The starting design is a nanobody (VHH) against the flagellar brake protein YcgR from Thauera aminoaromatica, modelled with all three CDRs resting on a patch of target strands and loops. All structures and binding effects described here are computed, and none has been measured in the laboratory.

Target sequence: MAELSTPSPASPAPLDGGRGDELEKFTLRGARQILQLLQDLITHRGLITAHTGGGHSFMTAVLKVDEERGRVVLDPSPDPQANRRALAAPRLTCVTQLDGIRIQFPLVGLGEGQDKGRPALFAPLPAEMLRLQRREFYRLQVPLAHELSCLLKAEDLARKPVEVSARVIDIGAGGVAVVVPTGAAEFVIGGTLPACRLALPDGEPIELDLEVRNLNRQTQRNGTEQLRVGLRFAALPRAADTRIQRYIFKTERALNAKARGGL

Starting nanobody: QVQLVESGGGMVQPGGSLRLSCAASGFTFSTYQMSWVRRAPGKGPEWVSYISPLGGSTDYADSVKGRFTISRDNAKNTLYLQMNSLKPEDTALYYCARDLDLWDSGRFDIWGQGTQVTVSS

The two are predicted to dock like this:
Amino acid sequence: MAELSTPSPASPAPLDGGRGDELEKFTLRGARQILQLLQDLITHRGLITAHTGGGHSFMTAVLKVDEERGRVVLDPSPDPQANRRALAAPRLTCVTQLDGIRIQFPLVGLGEGQDKGRPALFAPLPAEMLRLQRREFYRLQVPLAHELSCLLKAEDLARKPVEVSARVIDIGAGGVAVVVPTGAAEFVIGGTLPACRLALPDGEPIELDLEVRNLNRQTQRNGTEQLRVGLRFAALPRAADTRIQRYIFKTERALNAKARGGL
Amino acid sequence: QVQLVESGGGMVQPGGSLRLSCAASGFTFSTYQMSWVRRAPGKGPEWVSYISPLGGSTDYADSVKGRFTISRDNAKNTLYLQMNSLKPEDTALYYCARDLDLWDSGRFDIWGQGTQVTVSS
Repeated sequence: MAELSTPSPASPAPLDGGRGDELEKFTLRGARQILQLLQDLITHRGLITAHTGGGHSFMTAVLKVDEERGRVVLDPSPDPQANRRALAAPRLTCVTQLDGIRIQFPLVGLGEGQDKGRPALFAPLPAEMLRLQRREFYRLQVPLAHELSCLLKAEDLARKPVEVSARVIDIGAGGVAVVVPTGAAEFVIGGTLPACRLALPDGEPIELDLEVRNLNRQTQRNGTEQLRVGLRFAALPRAADTRIQRYIFKTERALNAKARGGL
Repeated sequence: QVQLVESGGGMVQPGGSLRLSCAASGFTFSTYQMSWVRRAPGKGPEWVSYISPLGGSTDYADSVKGRFTISRDNAKNTLYLQMNSLKPEDTALYYCARDLDLWDSGRFDIWGQGTQVTVSS
């Protein structure tokens, strides 16, 4: 099972490259914007998880932006093996957060050297930086008691229309994840499911078009097979977006209040 | 409240060793670069050593290179200075100092009260 949804607090995982076209609108490519964001990381003393590949990572920080030479200065690891892996890696994928904003950027051409007599790692300025507000990456785990469902208008194996009532397991600004019994319908990554209906507690179901983004088969503890279907909102009317954000906000507040003060 | 407390000083003969500790509290230790600074009798402050926030980069004054080793344990919020091959000219009050800047040293805002190191024959 791919674990992209729950990075540990000390080592957040990079966002999957297979979502690159969804993320393009949140990608900064202007030199001035990149310099300012790097400077913000320095000012706020942001700690960065640098992924070197093969499941390896190390902690670092941007110590300085050298604008004249067009490079960043990074804190080396005190572990020499981590530094060797970083220098051998074709790129580092750097992940951090700044006041709830997720920041991710590549560094290529990493080298070691000295600045003012002090050892450091150096890389050219990144050509792009991904900046996501919490809304753009946050997925609410839907409480079972809410029984949130989505009616999917799909096709069976014989390409005949079928309607499948699917339980919504998470919801965010960009889509939902649902579960259906294995074999209930035929889903194709990239396929569009028009005129589906998302049932929220606060009114009539929302009609929306969905695009299949991922499929994962799961075996429940009781041996039951189900399919997890990741669905993107293809075109979301503003009114529908507002209702979805209201649901997320109210549910999160209620869950937080129960965890803190329900005693 | 931000606090730095040095310890580990004492009297030692030339050629001896001491290990200084600095306990930090009241701030996020791992995000600050740190230094050791010393003040010999009748003299002004002299920078001794530097360590980066995550401990991967260190630097030393020429007078102590090869003899002193700076280190930090961010899980224990503690800065260290291992001093070997001590000389009489190392006699001083030793302070740990928090640096507000990253990389561009020189803006020390918080200091401890210091720990005395005395090297005498």

Numbering is sequential along each chain and follows no antibody scheme. In CDR1, Thr31 and Tyr32 lie against target Arg45. In CDR2, Leu54 touches target Leu47, Met59 and Thr60, Ser52 hydrogen-bonds to target Asp75, and Tyr50 and Asp59 meet target Arg118. In CDR3, Trp103 nestles among target Leu63, Lys64, Val73, Asp115, Arg118 and Ala120.

## Variant 1: D59I

D59I appears to impair predicted binding severely. Binder Asp59 forms a salt bridge with target Arg118, and with isoleucine there the nanobody has no reliable placement. A plausible cause is that a greasy, branched side chain makes a poor neighbour for the charged arginine. The starting design remains the current lead.

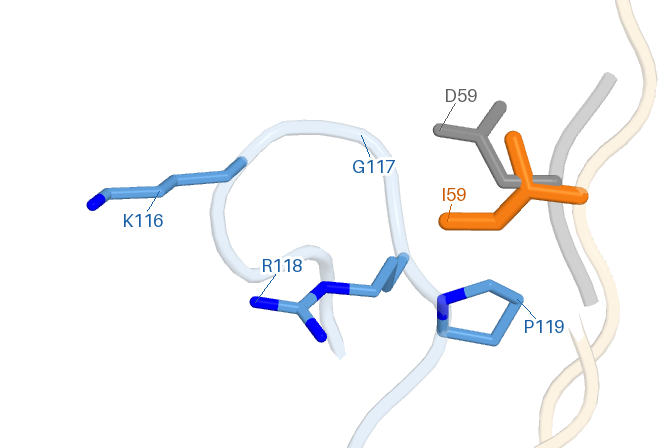
D59I beside target Lys116, Gly117, Arg118 and Pro119, with the old side chain gray, the new one orange and target residues blue. Dashes in these pictures mark polar contacts in a single prediction; the text goes by what most predictions agree on, which may be fewer bonds.

## Variant 2: S30R, T58K

Next to the current lead, the S30R/T58K variant is predicted to bind about equally well. Binder Ser30 only grazes target Leu47, whereas Arg30 rests on target Leu47 and Thr6 and hydrogen-bonds to the backbone of target Ser5. Binder position 58 brushes target Pro119 either way.

Target Arg118 loses its salt bridge to binder Asp59 but gains hydrogen bonds from binder Gln33 and Tyr50, so gains and losses may cancel. Neither edit is kept.

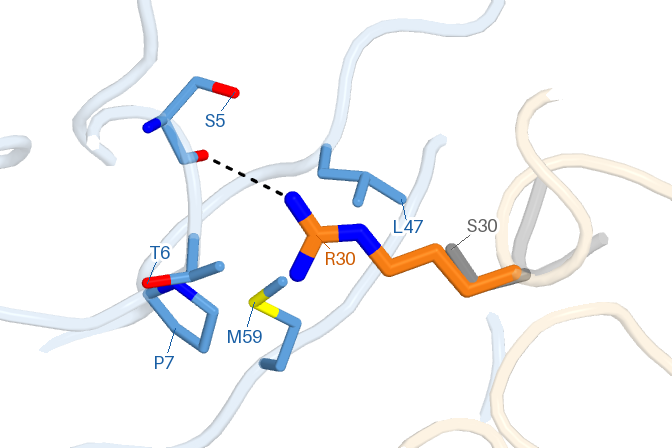
S30R with target Ser5, Thr6, Pro7, Leu47 and Met59.

## Variant 3: T28D

The binder with T28D is a comparable predicted hit to the current lead. Neither side chain holds a lasting target contact. Elsewhere, CDR2 gains backbone hydrogen bonds to target Asp75 and Pro76, while a hydrogen bond to target Arg45 and a salt bridge to target Lys116 disappear. The edit is set aside.

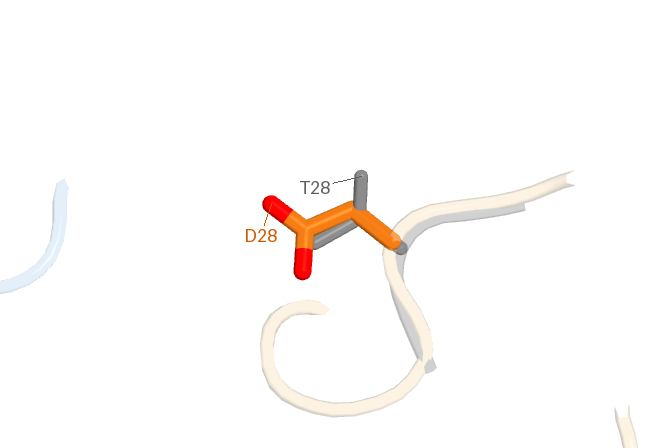
T28D, with no target residue near enough to draw.

## Variant 4: S30R, R107K

Together, S30R and R107K appear to improve predicted binding slightly. The long side chain of binder Arg30 lies against target Leu47, which serine hardly reaches, while binder position 107 has no steady contact before or after. The added packing may explain the gain, though the edits are not separated. This variant becomes the current lead.

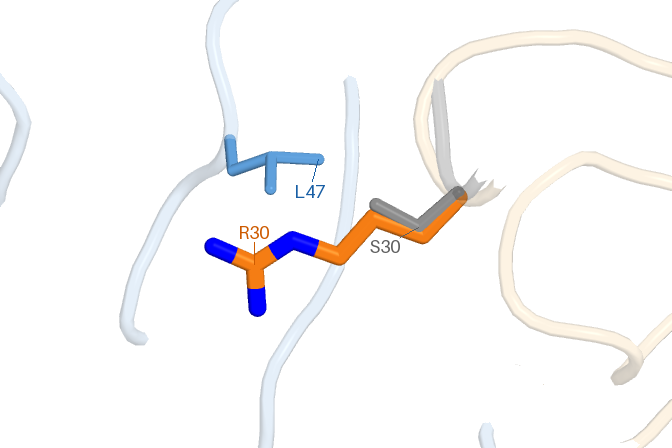
S30R next to target Leu47.

## Variant 5: G56S, S57W, W103D

Compared with the current lead, the G56S/S57W/W103D variant is predicted to bind far worse. In the lead, binder Gly56 and Ser57 hydrogen-bond to the target backbone at Pro76 and Pro119, and binder Trp103 fills the site around target Leu63 and Val73. The variant finds no dependable pose. Aspartate probably cannot replace the indole's packing, but crowding in CDR2 could also contribute. All three edits are dropped.

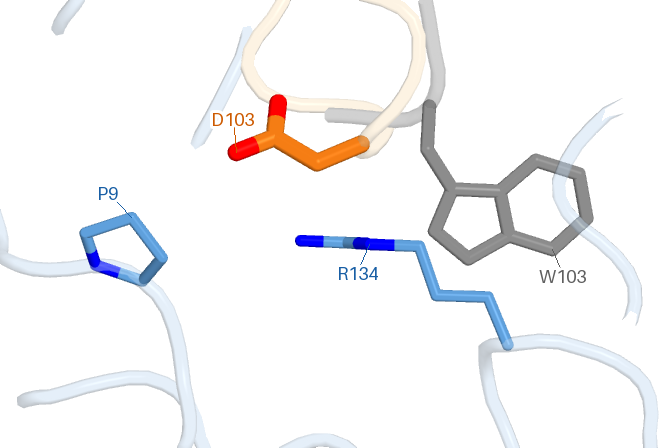
W103D with target Pro9 and Arg134, the old binder overlaid on the new pose.

## Variant 6: R30S, Q33S, K107R

The binder with R30S, Q33S and K107R is a far weaker predicted hit than the current lead. It cannot be placed with confidence and is discarded. Two edits simply restore starting residues, giving up the packing of binder Arg30 on target Leu47. That leaves Q33S as the only difference from the start and the likely cause. Binder Gln33 has no steady target contact in the lead, so contacts do not explain the drop.

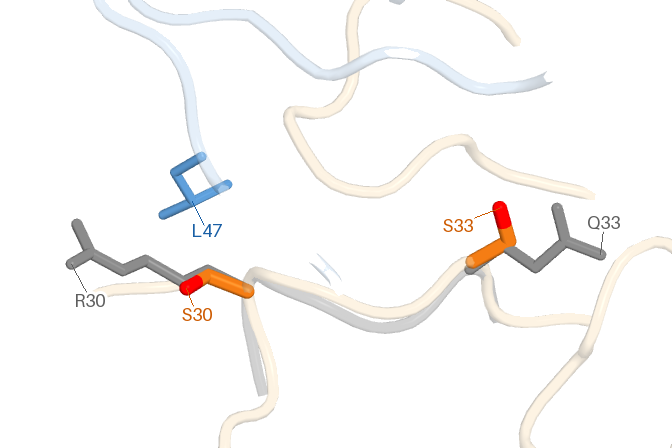
R30S and Q33S, shown with target Leu47.

## Variant 7: G55F, S57K, W103D, S105M

The combination of G55F, S57K, W103D and S105M appears to impair modelled binding greatly. It removes the broad packing of binder Trp103 and replaces binder Ser57 and Ser105, which hydrogen-bond to target Pro119 and Arg118. It also adds bulk where binder Gly55 skims target Asp75 and Pro78. No convincing pose remains, and the lead stands. W103D is shared with variant 5, which makes it a suspect without isolating it.

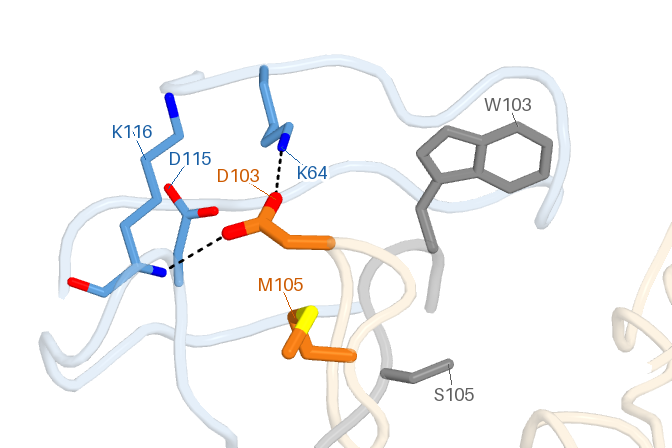
W103D and S105M with target Lys64, Asp115 and Lys116, the old binder overlaid on the new pose.

## Variant 8: T28D, R30S, Q33A, K107R

Next to the current lead, the T28D/R30S/Q33A/K107R variant is predicted to bind slightly better. Binder positions 28, 33 and 107 make no steady contacts, and Ser30 returns to grazing target Leu47. Binder Asp104 gains a salt bridge with target Lys64 but also approaches the like-charged target Asp115, and binder Thr31 loses its hydrogen bond to target Arg45.

These mixed changes offer no clear reason for the gain. The variant becomes the current lead, differing from the start only by T28D and Q33A.

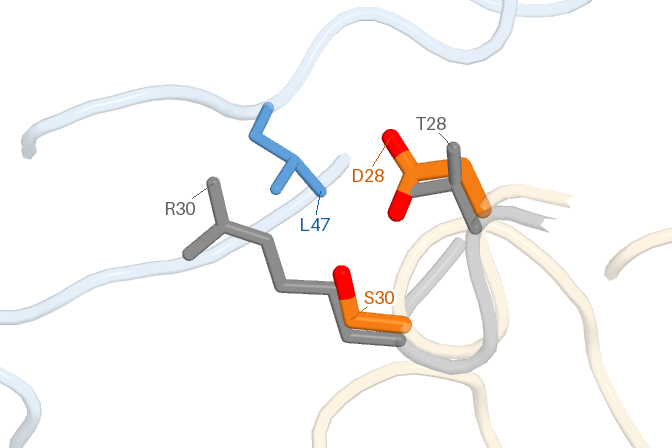
R30S and T28D, shown with target Leu47.

## Variant 9: G55K, L102I

The binder with G55K and L102I is a much weaker predicted hit than the current lead. In the lead, binder Leu102 sits against target Ile42 and Leu63, and binder Gly55 lies near target Asp75 and Pro78. The variant has no trustworthy pose and is dropped. Isoleucine's branching may fit poorly, or CDR2 may need a small, flexible glycine, which would also fit variant 7.

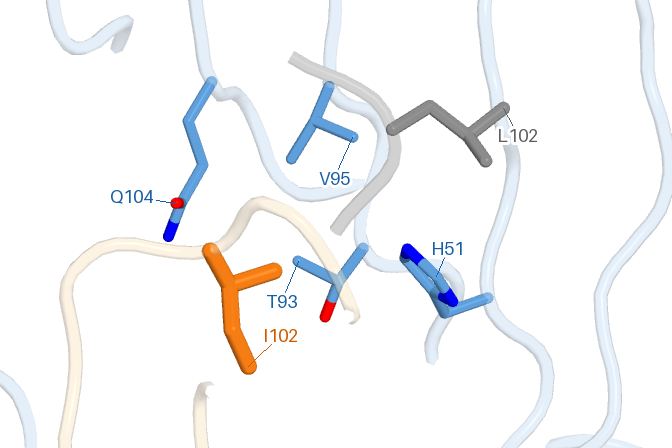
L102I with target His51, Thr93, Val95 and Gln104, the old binder overlaid on the new pose.

## Variant 10: D28T, A33D

D28T with A33D appears to impair predicted binding sharply. Neither position steadily touches the target in the lead, yet the variant loses any reliable placement and is not kept. Binder Thr28 is tolerated in earlier designs, which points to A33D. Size alone cannot explain this, since both glutamine and alanine are accepted there. An indirect effect on the binder's loops is possible.

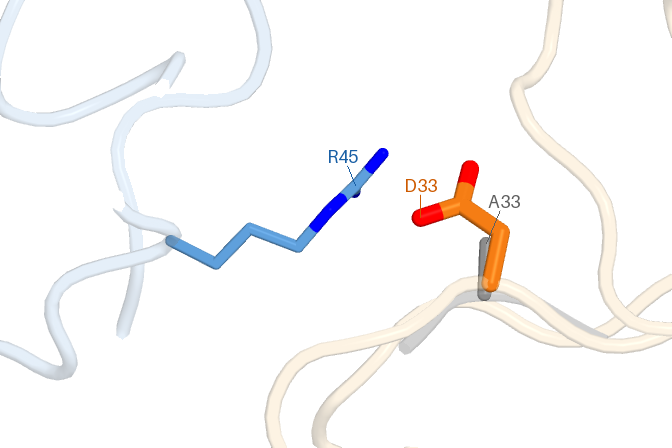
A33D, shown with target Arg45.

## Variant 11: S30R, S105T, R107K

Set against the current lead, the S30R/S105T/R107K variant is predicted to bind better. Binder Arg30 again leans on target Leu47, binder Thr105 keeps serine's hydrogen bond to target Arg118, and binder position 107 still has no steady contact. Binder Asp104 no longer sits close to target Asp115. Added packing and reduced repulsion may both help, though no single edit can be credited. This is the new current lead.

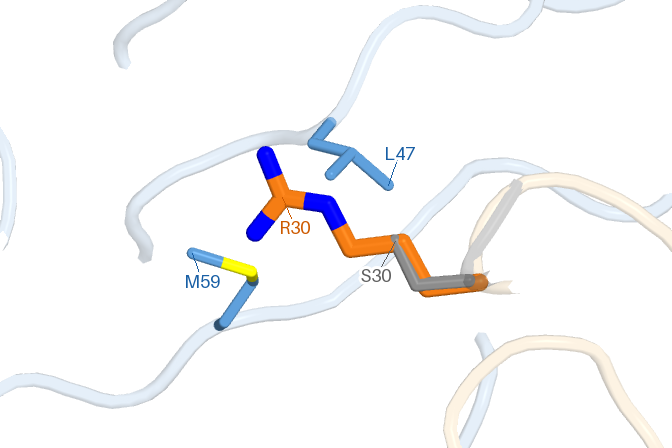
S30R with target Leu47 and Met59.

## Variant 12: D28T, T58K, L100I

The binder with D28T, T58K and L100I is a comparable predicted hit to the current lead. Binder position 100 hydrogen-bonds to target Arg45 through its backbone, which isoleucine preserves. Binder positions 28 and 58 stay peripheral, and binder Leu102 loses contact with target Ile42 at no evident net cost. The edits are not carried forward.

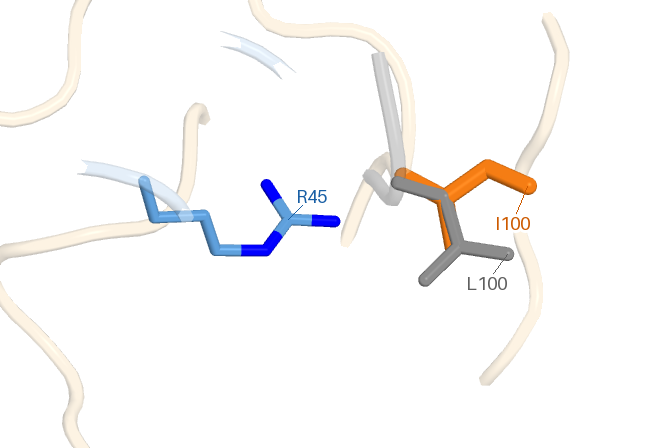
L100I next to target Arg45.

## Variant 13: L54V

L54V appears to have essentially no effect on predicted binding. The shorter valine loses target Leu47 but still touches target Met59, Thr60 and Asp75, and keeps the backbone hydrogen bond to that aspartate. New contacts with the target's N-terminal stretch may offset small losses elsewhere. The lead keeps leucine.

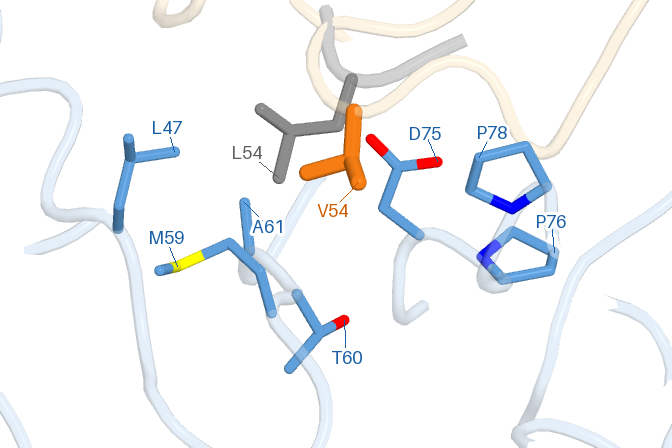
L54V among target Leu47, Met59, Thr60, Ala61 and Asp75.

## Variant 14: P53M, T58F

Next to the current lead, the P53M/T58F variant is predicted to bind about as well. Binder Met53 keeps proline's contact with target Leu63 and adds target Leu47 and Ala61, while binder Phe58 only brushes target Arg118 and Pro119. Binder Asp104 gains a salt bridge with target Lys116. The extra contacts bring no clear benefit, perhaps because proline's rigidity is lost. Neither edit is adopted.

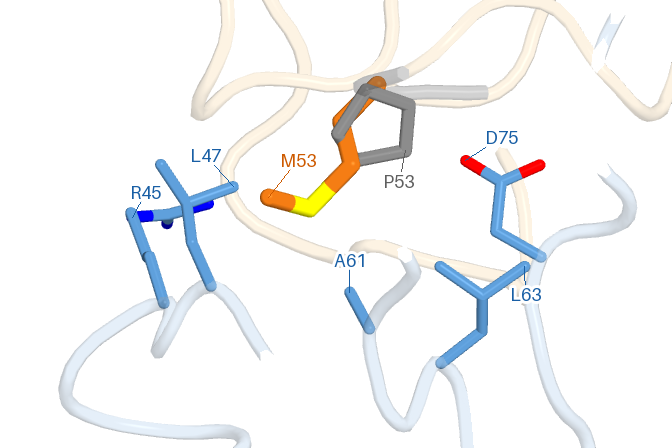
P53M among target Arg45, Leu47, Ala61, Leu63 and Asp75.

## Final design and target preferences

The best design is variant 11, which carries T28D, S30R, Q33A, S105T and R107K. It has a confidently modelled interface and is predicted to bind far better than the start.

Final nanobody: QVQLVESGGGMVQPGGSLRLSCAASGFDFRTYAMSWVRRAPGKGPEWVSYISPLGGSTDYADSVKGRFTISRDNAKNTLYLQMNSLKPEDTALYYCARDLDLWDTGKFDIWGQGTQVTVSS

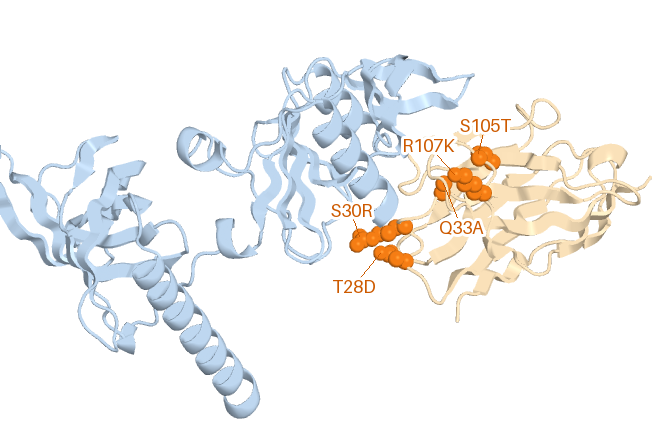
The whole final complex, with the target pale blue, the binder pale orange and side chains that differ from the start as orange spheres.

The predictions favor keeping a hydrophobic core, with binder Trp103 and Leu102 against the surface around target Leu63. Target Arg118 is best served by polar partners, an acid at binder position 59 and a small hydroxyl side chain at 105. Hydrogen bonds to target Arg45 and Asp75, mostly from the binder's backbone, complete the site. At its edge, binder Arg30 on target Leu47 is favored in combination with other edits.

Binder positions 28, 53, 54, 58 and 100 tolerate the substitutions tried. The predictions argue against isoleucine at binder position 59 and serine or aspartate at 33, where alanine is accepted. On the evidence of combined edits only, they also disfavor bulky residues at binder positions 55 and 57, isoleucine at 102 and aspartate in place of Trp103.